Substitutions in a minibinder against a resolvase helix-turn-helix domain protein

The target is a resolvase helix-turn-helix domain protein from Bacillota.

Target sequence: MVYAYFIENTGGEFKDNSCLFRYIKEQNISEDNIYIDTADNKDELDALLENIEPGDAIVLRTVTDLAEKRSELLHLLKELQDFGILIHSIMEPFLNGLEYFDRLQGSIEISKYYAEKKRRLAFEEARKQGVVGRPKIPQEQIETALKLYASKLFTTEEIAKLSGVSSSTLYRALKEQGQLFRIYE

Starting binder: MSPAERLAYRERKAIAIVRIFLDMLEENVGLNDSDYEYHREFAQRALREYPGNPEVQRLAQELLRRLQ

A model of the two together, with the target as the first chain:
């Protein structure tokens, strides 16, 4: 069976809708097999996913209609690919067919490789310039440590265990914020 | 879903699709004769299937008028 799914955009790009509906017409997809959500919920996507069987196809305007977050999208695409569902996306034709999860995941892994290489080269350049210091700690970890400190429920030793941020790093972050500084043990 | 809830959903879907077809005419997206026939047949079916929904009736009749 061939289905179509998209999220209705009330101020969106009408050109993509025309390409979608030309393809729906060409594939002779009946109205009963067209599933449409608003931006507020995924009730029709859930209903569609309850109906699909191996060998079925889903026509999409964009794969991003399937999920708000990349991790959710990847999880769903893996499940659909493993279940044997074909995808045809108007906006992402390189994903069309049966290998869309593998193709998207591979693209992400290539992007990660070059991002990690860039960070490594920047760290090596900082070391060559004689900068005496520790590798830069991710801002998310520092923010976690600051939240734990602000709670007043934890010693600096406990914060280091929970966040991975040393007391000296926490002290520096607090000083940069202009907050009153105290060291707890 | 209840029968009433299923009908309401089908009516909302028909409205959404008819609005898309009206927007395609307003944006002059280069519809060919087979596109016009497809849209016309959809509107005619909507009129037959949803006689009790005034918004479906109004929008589908407007679409048919513009497709002349």
């Amino acid at each position: 069976m061939v289905y179509a799914y998209f999220i209705e955009n009330t101020g969106g790009e009408f050109k993509d809708n025309s390409c979608l509906f030309r393809y729906i017409k060409e594939q002779n997809i009946s109205e009963d097999n067209i599933y449409i959500d608003t931006a507020d919920n995924k009730d029709e996507l859930d209903a569609l996913l309850e109906n699909i069987e191996p060998g079925d196809a889903i026509v999409l305007r964009t794969v991003t209609d399937l999920a708000e977050k990349r991790s959710e999208l990847l999880h769903l695409l893996k499940e659909l690919q493993d279940f044997g569902i074909l995808i045809h996306s108007i906006m992402e034709p390189f994903l069309n067919g049966l290998e869309y999860f593998d193709r998207l995941q591979g693209s992400i892994e290539i992007s990660k490789y070059y991002a990690e290489k860039k960070r490594r080269l920047a760290f090596e350049e900082a070391r060559k310039q004689g900068v005496v210091g520790r590798p830069k700690i991710p801002q998310e970890q520092i923010e976690t440590a600051l939240k734990l400190y602000a709670s007043k429920l934890f010693t600096t030793e406990e914060i280091a265990k929970l966040s991975g941020v040393s007391s000296s790093t926490l002290y520096r972050a607090l000083k940069e914020q202009g907050q009153l500084f105290r060291i707890y043990e | 879903m209840s029968p009433a809830e299923r009908l309401a959903y089908r009516e909302r879907k028909a409205i959404a699709i008819v609005r898309i077809f009206l927007d395609m005419l307003e944006e002059n997206v280069g519809l060919n004769d087979s596109d016009y026939e497809y849209h016309r047949e959809f509107a005619q079916r909507a009129l037959r299937e949803y006689p009790g929904n005034p918004e479906v009736q109004r929008l589908a009749q407007e679409l048919l008028r513009r497709l002349q």

Every structure and binding effect described here is predicted by computation, not measured.

Trial 1. A16I and E27N together give a predicted gain. In the binder's first helix, Ala16 lies against target Glu8, and the larger isoleucine also reaches Ile36. Asn27 keeps the glutamate's contact with target Phe14, without the charge. Either change could be responsible, and both enter the template, the best design so far.

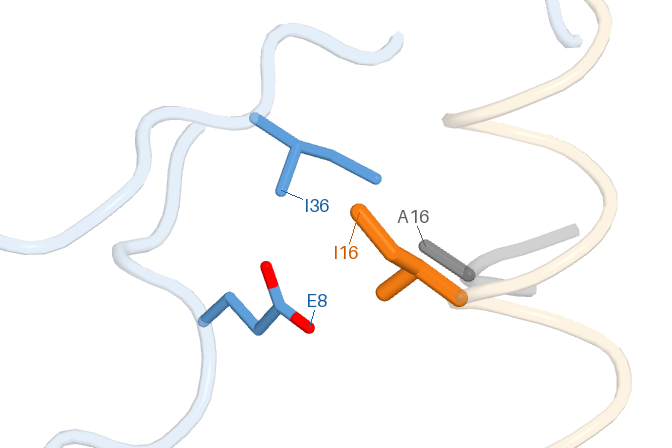
A16I beside target Glu8 and Ile36, with the old side chain gray, the new one orange and target residues blue. Only one of the repeated predictions is pictured each time, with dashes for its possible hydrogen bonds; only those that persist from model to model count as bonds in the text.

Trial 2. L31Y leaves predicted binding about the same. Leu31, in a binder loop, only grazes target Ser18 and Arg22, and tyrosine only grazes Arg22. The ring finds little to do here, and the template keeps leucine.

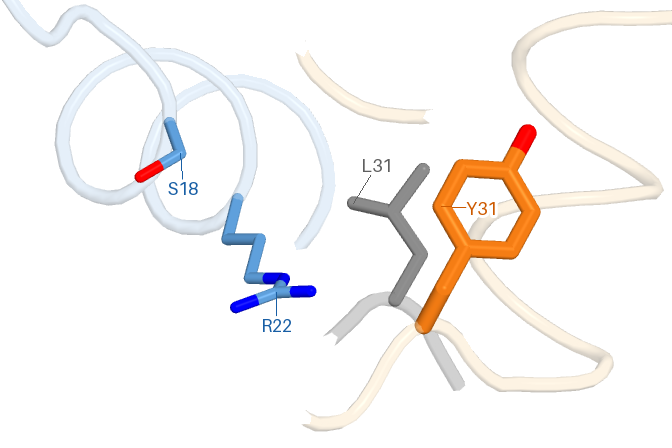
L31Y with target Ser18 and Arg22.

Trial 3. With I16Y and I20H, the design comes out far behind in the prediction. Tyr16 trades target Ile36 for Phe6, while His20, a turn along the helix, trades Phe6 for Phe14. Binder Met24 loses target Asn17 and Phe21. Neighboring rings may crowd this surface, though neither can be blamed alone.

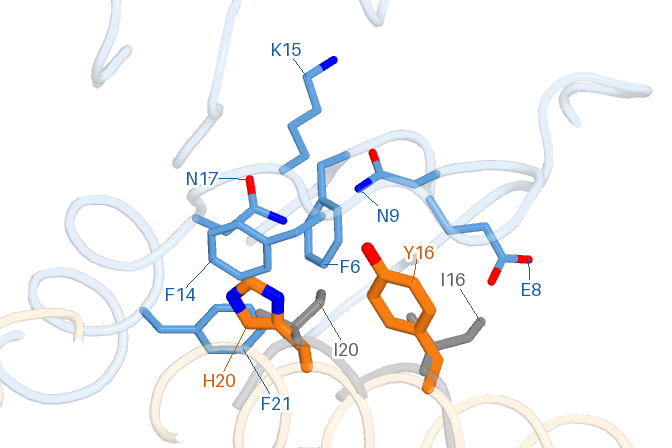
I16Y and I20H among target Phe6, Glu8, Phe14, Asn17 and Phe21.

Trial 4. The predicted effect of Y9N with I16K is neutral. Binder Tyr9 packs against target Glu44 and hydrogen-bonds to it, whereas the shorter asparagine makes no lasting contact. Lys16 keeps isoleucine's partners and adds a salt bridge to target Glu8. The changes may cancel, or both may matter little; neither is kept.

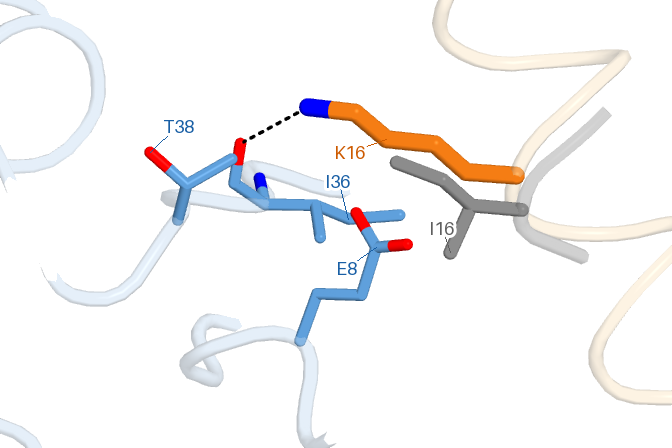
I16K with target Glu8, Ile36 and Thr38.

Trial 5. M1Y plus I17L is predicted to impair binding sharply. Binder position 1 has no stable hold on the target with either residue. Leu17 meets target Phe21 and Ile36 as isoleucine does, but nearby Lys13, Ile20 and Met24 on the binder each give up packing. Leucine's different branching may unsettle the helix's fit, although it is not tested alone.

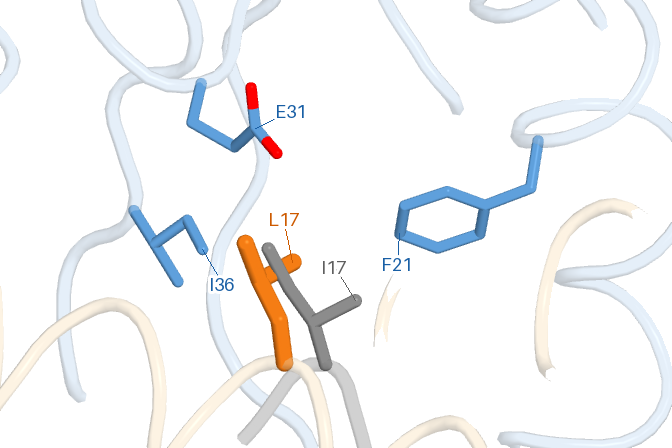
I17L near target Phe21, Glu31 and Ile36.

Trial 6. I20D comes out ahead in the prediction. Binder Ile20 rests on target Phe6, Asn17 and Phe21; aspartate gives up Phe6, stays against Phe21 and hydrogen-bonds to Asn17. A carboxylate plausibly suits that polar amide better than a hydrocarbon does. In the binder's second helix, Glu37 takes over from Asp35 in pairing with target Lys25, and Ser34 adds a backbone hydrogen bond to the same lysine. Asp20 joins the template.

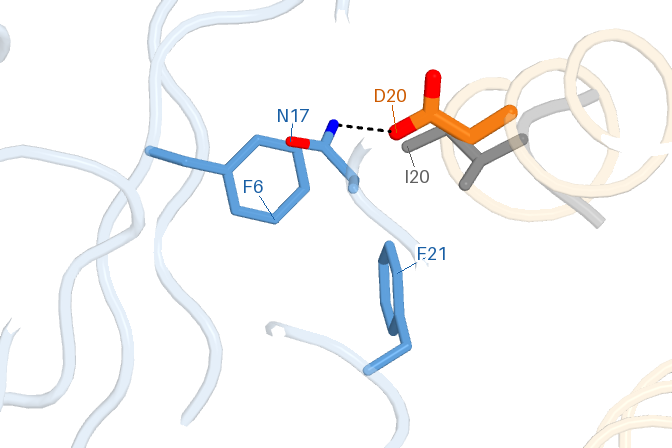
I20D with target Phe6, Asn17 and Phe21.

Trial 7. Combining D20A with D35E brings a large predicted loss. Ala20 cannot hydrogen-bond to target Asn17 and hardly reaches Phe21. Glu35 preserves the salt bridge to target Arg22, but the bonds from binder Glu37 and the Ser34 backbone to target Lys25 disappear. This pair does not reveal which substitution costs more.

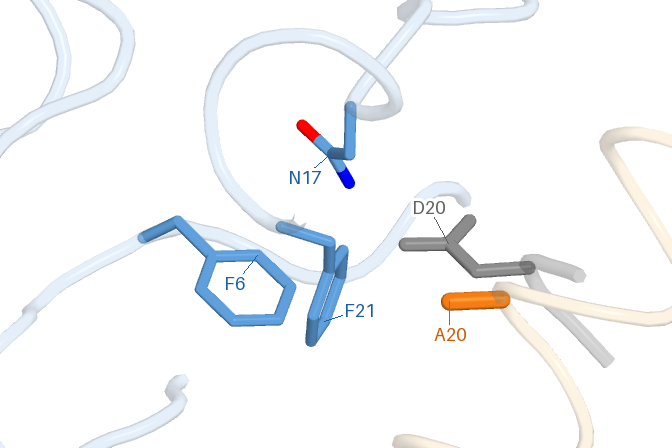
D20A with target Phe6, Asn17 and Phe21.

Trial 8. For Y38W, the predicted effect is strongly negative. In the binder's second helix, tryptophan lies against target Phe21 and Lys25 just as tyrosine does. However, the binder's own Phe21 parts from the target's Phe21, and Lys25 loses its bonds to binder Glu37 and the Ser34 backbone. The bulkier ring probably displaces its neighbors.

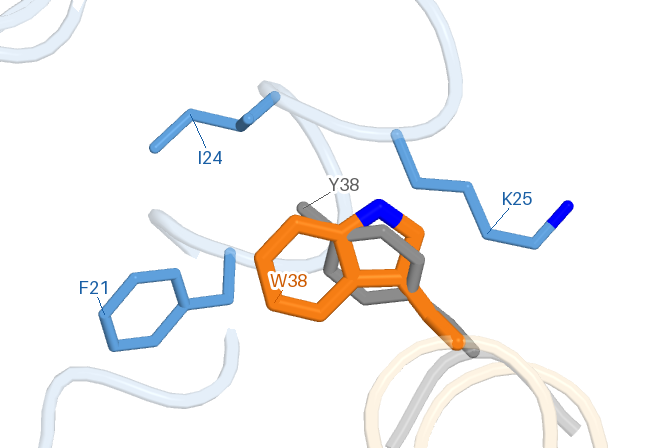
Y38W with target Phe21, Ile24 and Lys25.

Trial 9. F42L falls well behind the template in the prediction. Both side chains touch target Glu31 from the second helix, so the visible differences lie elsewhere: binder Phe21 and Met24 both lose target Phe21. The phenylalanine at 42 may help support the binder's contact face in a way leucine cannot.

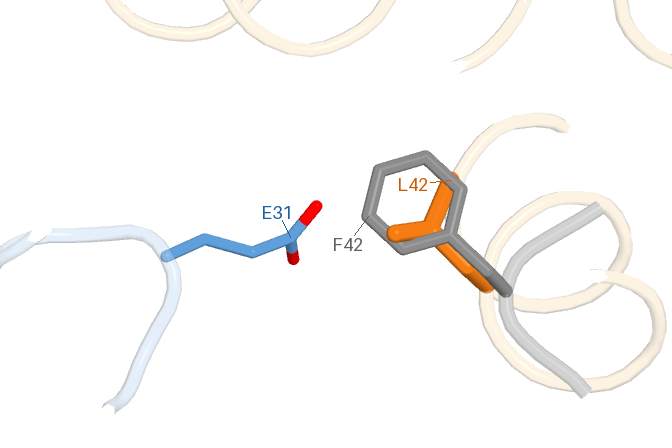
F42L beside target Glu31.

Trial 10. Y9H and D20E make little predicted difference. His9 retains the hydrogen bond to target Glu44 but not tyrosine's packing. Glu20 holds on to target Asn17 and Phe21, and its extra length brings packing with Phe6 and hydrogen bonds to Asn9. Binder Glu37 loses its salt bridge to target Lys25. A longer acid seems acceptable in this pairing, but the template is unchanged.

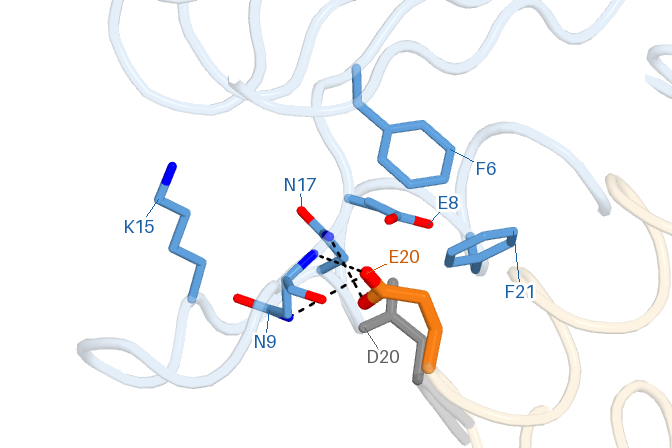
D20E among target Phe6, Asn9, Asn17 and Phe21.

Trial 11. On its own, D35E produces a large predicted loss. Glutamate keeps aspartate's salt bridge to target Arg22 and even adds packing there. Yet binder Met24 leaves target Phe21, and Glu37 and the Ser34 backbone again release target Lys25. The extra methylene may shift the second helix, and this substitution could account for trial 7 without any contribution from D20A.

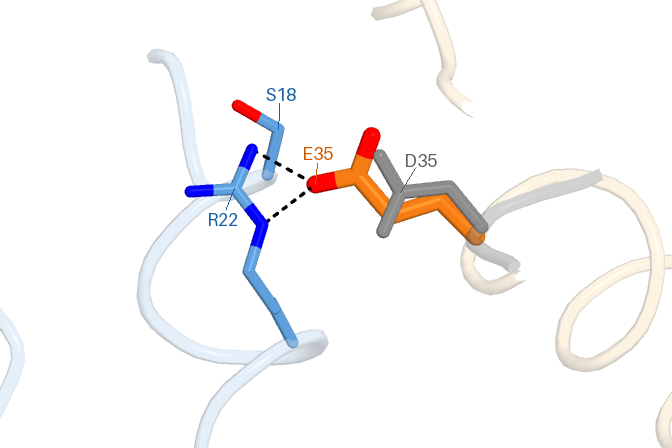
D35E with target Ser18 and Arg22.

Trial 12. Y38L is predicted to impair binding. Leucine still meets target Phe21 and Lys25, but the lysine loses its hydrogen bonds to binder Ser34 and its salt bridge to Glu37. Since tryptophan also falls short, tyrosine's particular shape may be what positions that lysine among its partners.

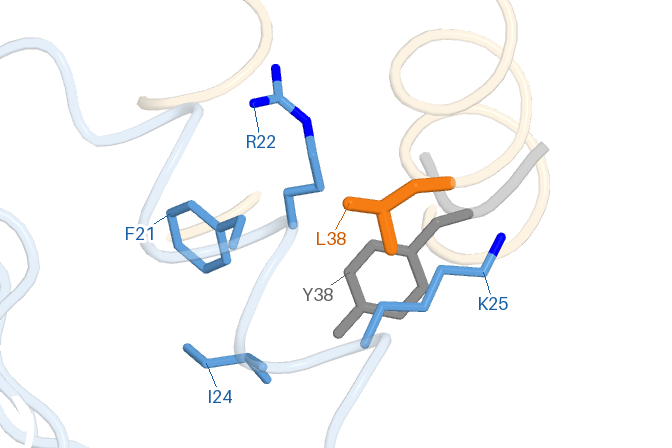
Y38L with target Phe21, Arg22, Ile24 and Lys25.

Trial 13. The predicted effect of D23V with D35Y is heavily negative. Val23 keeps aspartate's contact with target Phe14 and adds Asn9. Tyr35 settles against target Ser18 and Phe21 but has no charge to pair with Arg22, and binder Ser34 stops bonding to target Lys25. Given trial 11, position 35 is the likelier cause, though valine may contribute.

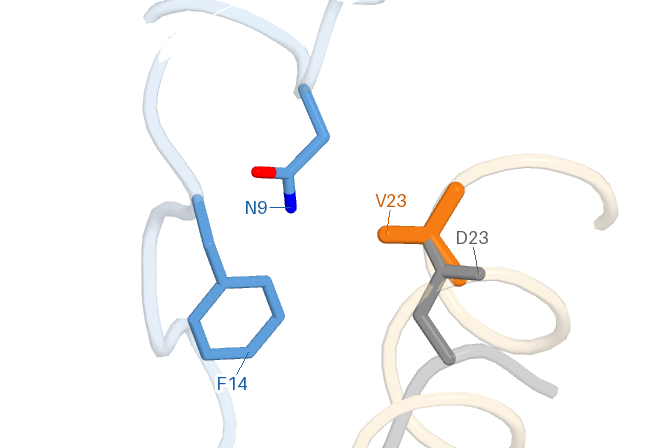
D23V with target Asn9 and Phe14.

Trial 14. I16A, a return to the starting residue, has no clear predicted effect. Alanine loses target Glu8 but still touches Ile36. Isoleucine's bulk therefore seems dispensable in the current template, which hints that E27N mattered in trial 1 without proving it. Ile16 stays.

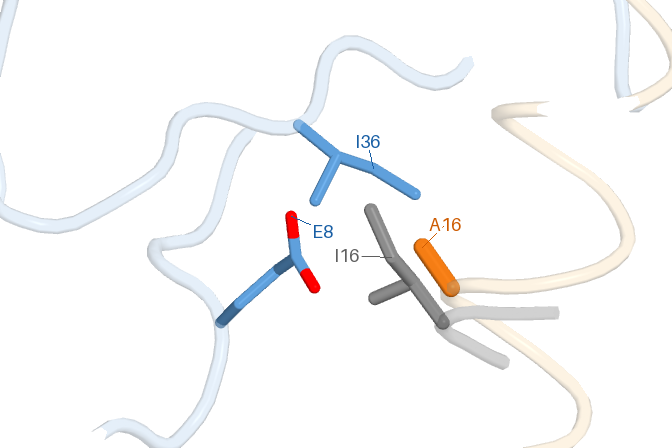
I16A with target Glu8 and Ile36.

Trial 15. F21Y is predicted to impair binding severely. This first-helix ring sits against the target's Phe21 with or without the hydroxyl, and the only contact lost is the salt bridge from binder Glu37 to target Lys25. That hardly explains so large an effect; the hydroxyl may be hard to accommodate in a nonpolar space.

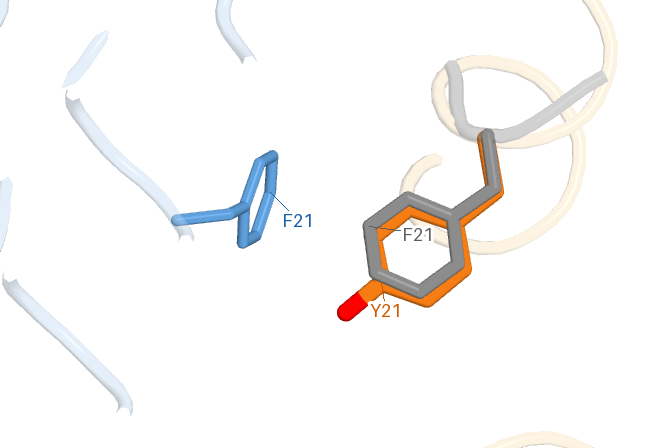
Binder substitution F21Y against the target's Phe21.

Trial 16. A14R comes out behind in the prediction. Binder Ala14 only brushes target Glu31, while arginine packs against it and forms a salt bridge. The contacts do not explain the loss, but they show that a new charge pair need not help.

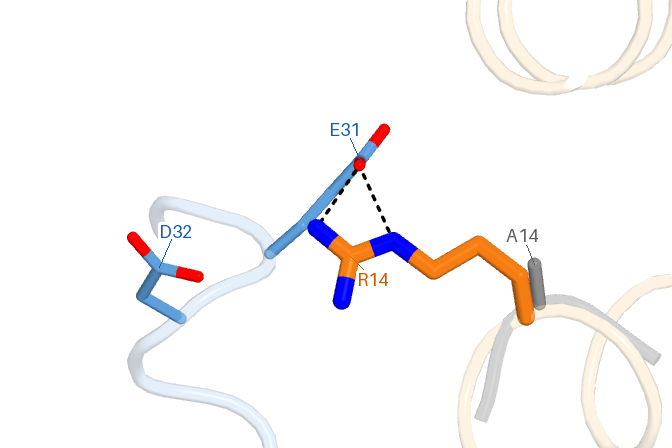
A14R with target Glu31 and Asp32.

Trial 17. D20N together with F21W gives a large predicted loss. Asn20 touches target Phe14 and Phe21 but lacks aspartate's hydrogen bond to Asn17, and Trp21 extends beyond target Phe21 to Lys25. The binder shifts on the target, separating its Ile17 from Ile36, Asp23 from Phe14 and Met24 from Asn17. The larger ring may force the move, but the substitutions' effects cannot be separated.

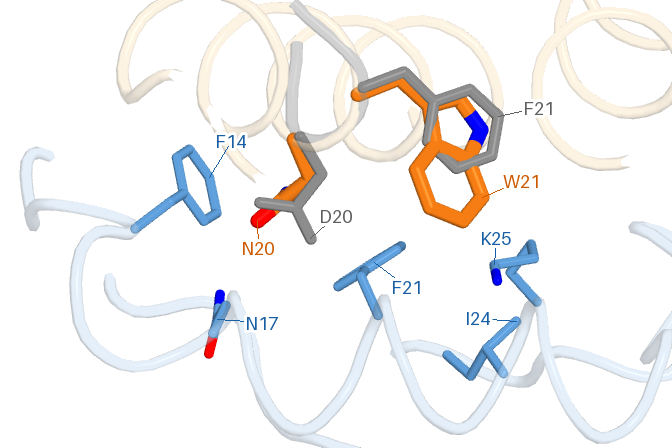
D20N and F21W, with the old binder overlaid on the new pose, near target Phe14, Asn17, Phe21 and Lys25.

The best design is the template from trial 6, carrying A16I, I20D and E27N. It comes out far ahead of the starting binder in the prediction, and its interface is modelled with confidence.

Final binder: MSPAERLAYRERKAIIIVRDFLDMLENNVGLNDSDYEYHREFAQRALREYPGNPEVQRLAQELLRRLQ

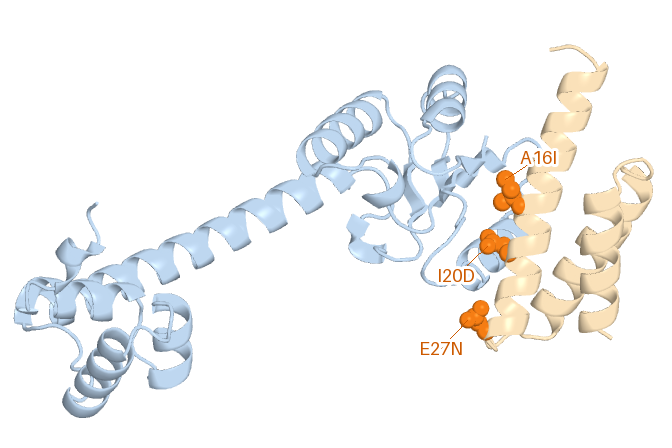
The final complex, with the target pale blue, the binder pale orange and side chains that differ from the start as orange spheres.

The predictions favor a closely fitted cluster around the target's Phe21, supplied by binder Ile17, Phe21, Met24 and Tyr38. Beside it, they favor an acid at binder position 20 that hydrogen-bonds to target Asn17: aspartate, or possibly glutamate. Binder Lys13 bonds to the target backbone at Glu31 and Ile34, and Asn27 lies against target Phe14, though neither is tested alone.

On the binder's second helix, the predictions favor the short Asp35 opposite target Arg22, with Ser34, Glu37 and Tyr38 gathered around target Lys25, and a phenylalanine at 42. Binder positions 9, 16 and 31 appear more forgiving. The changes to avoid are a hydroxyl on the binder's Phe21, a longer side chain at 35, tryptophan or leucine at 38, leucine at 42 and arginine at 14. Even a substitution that keeps its own contacts can be predicted to weaken binding, often while its neighbors lose theirs.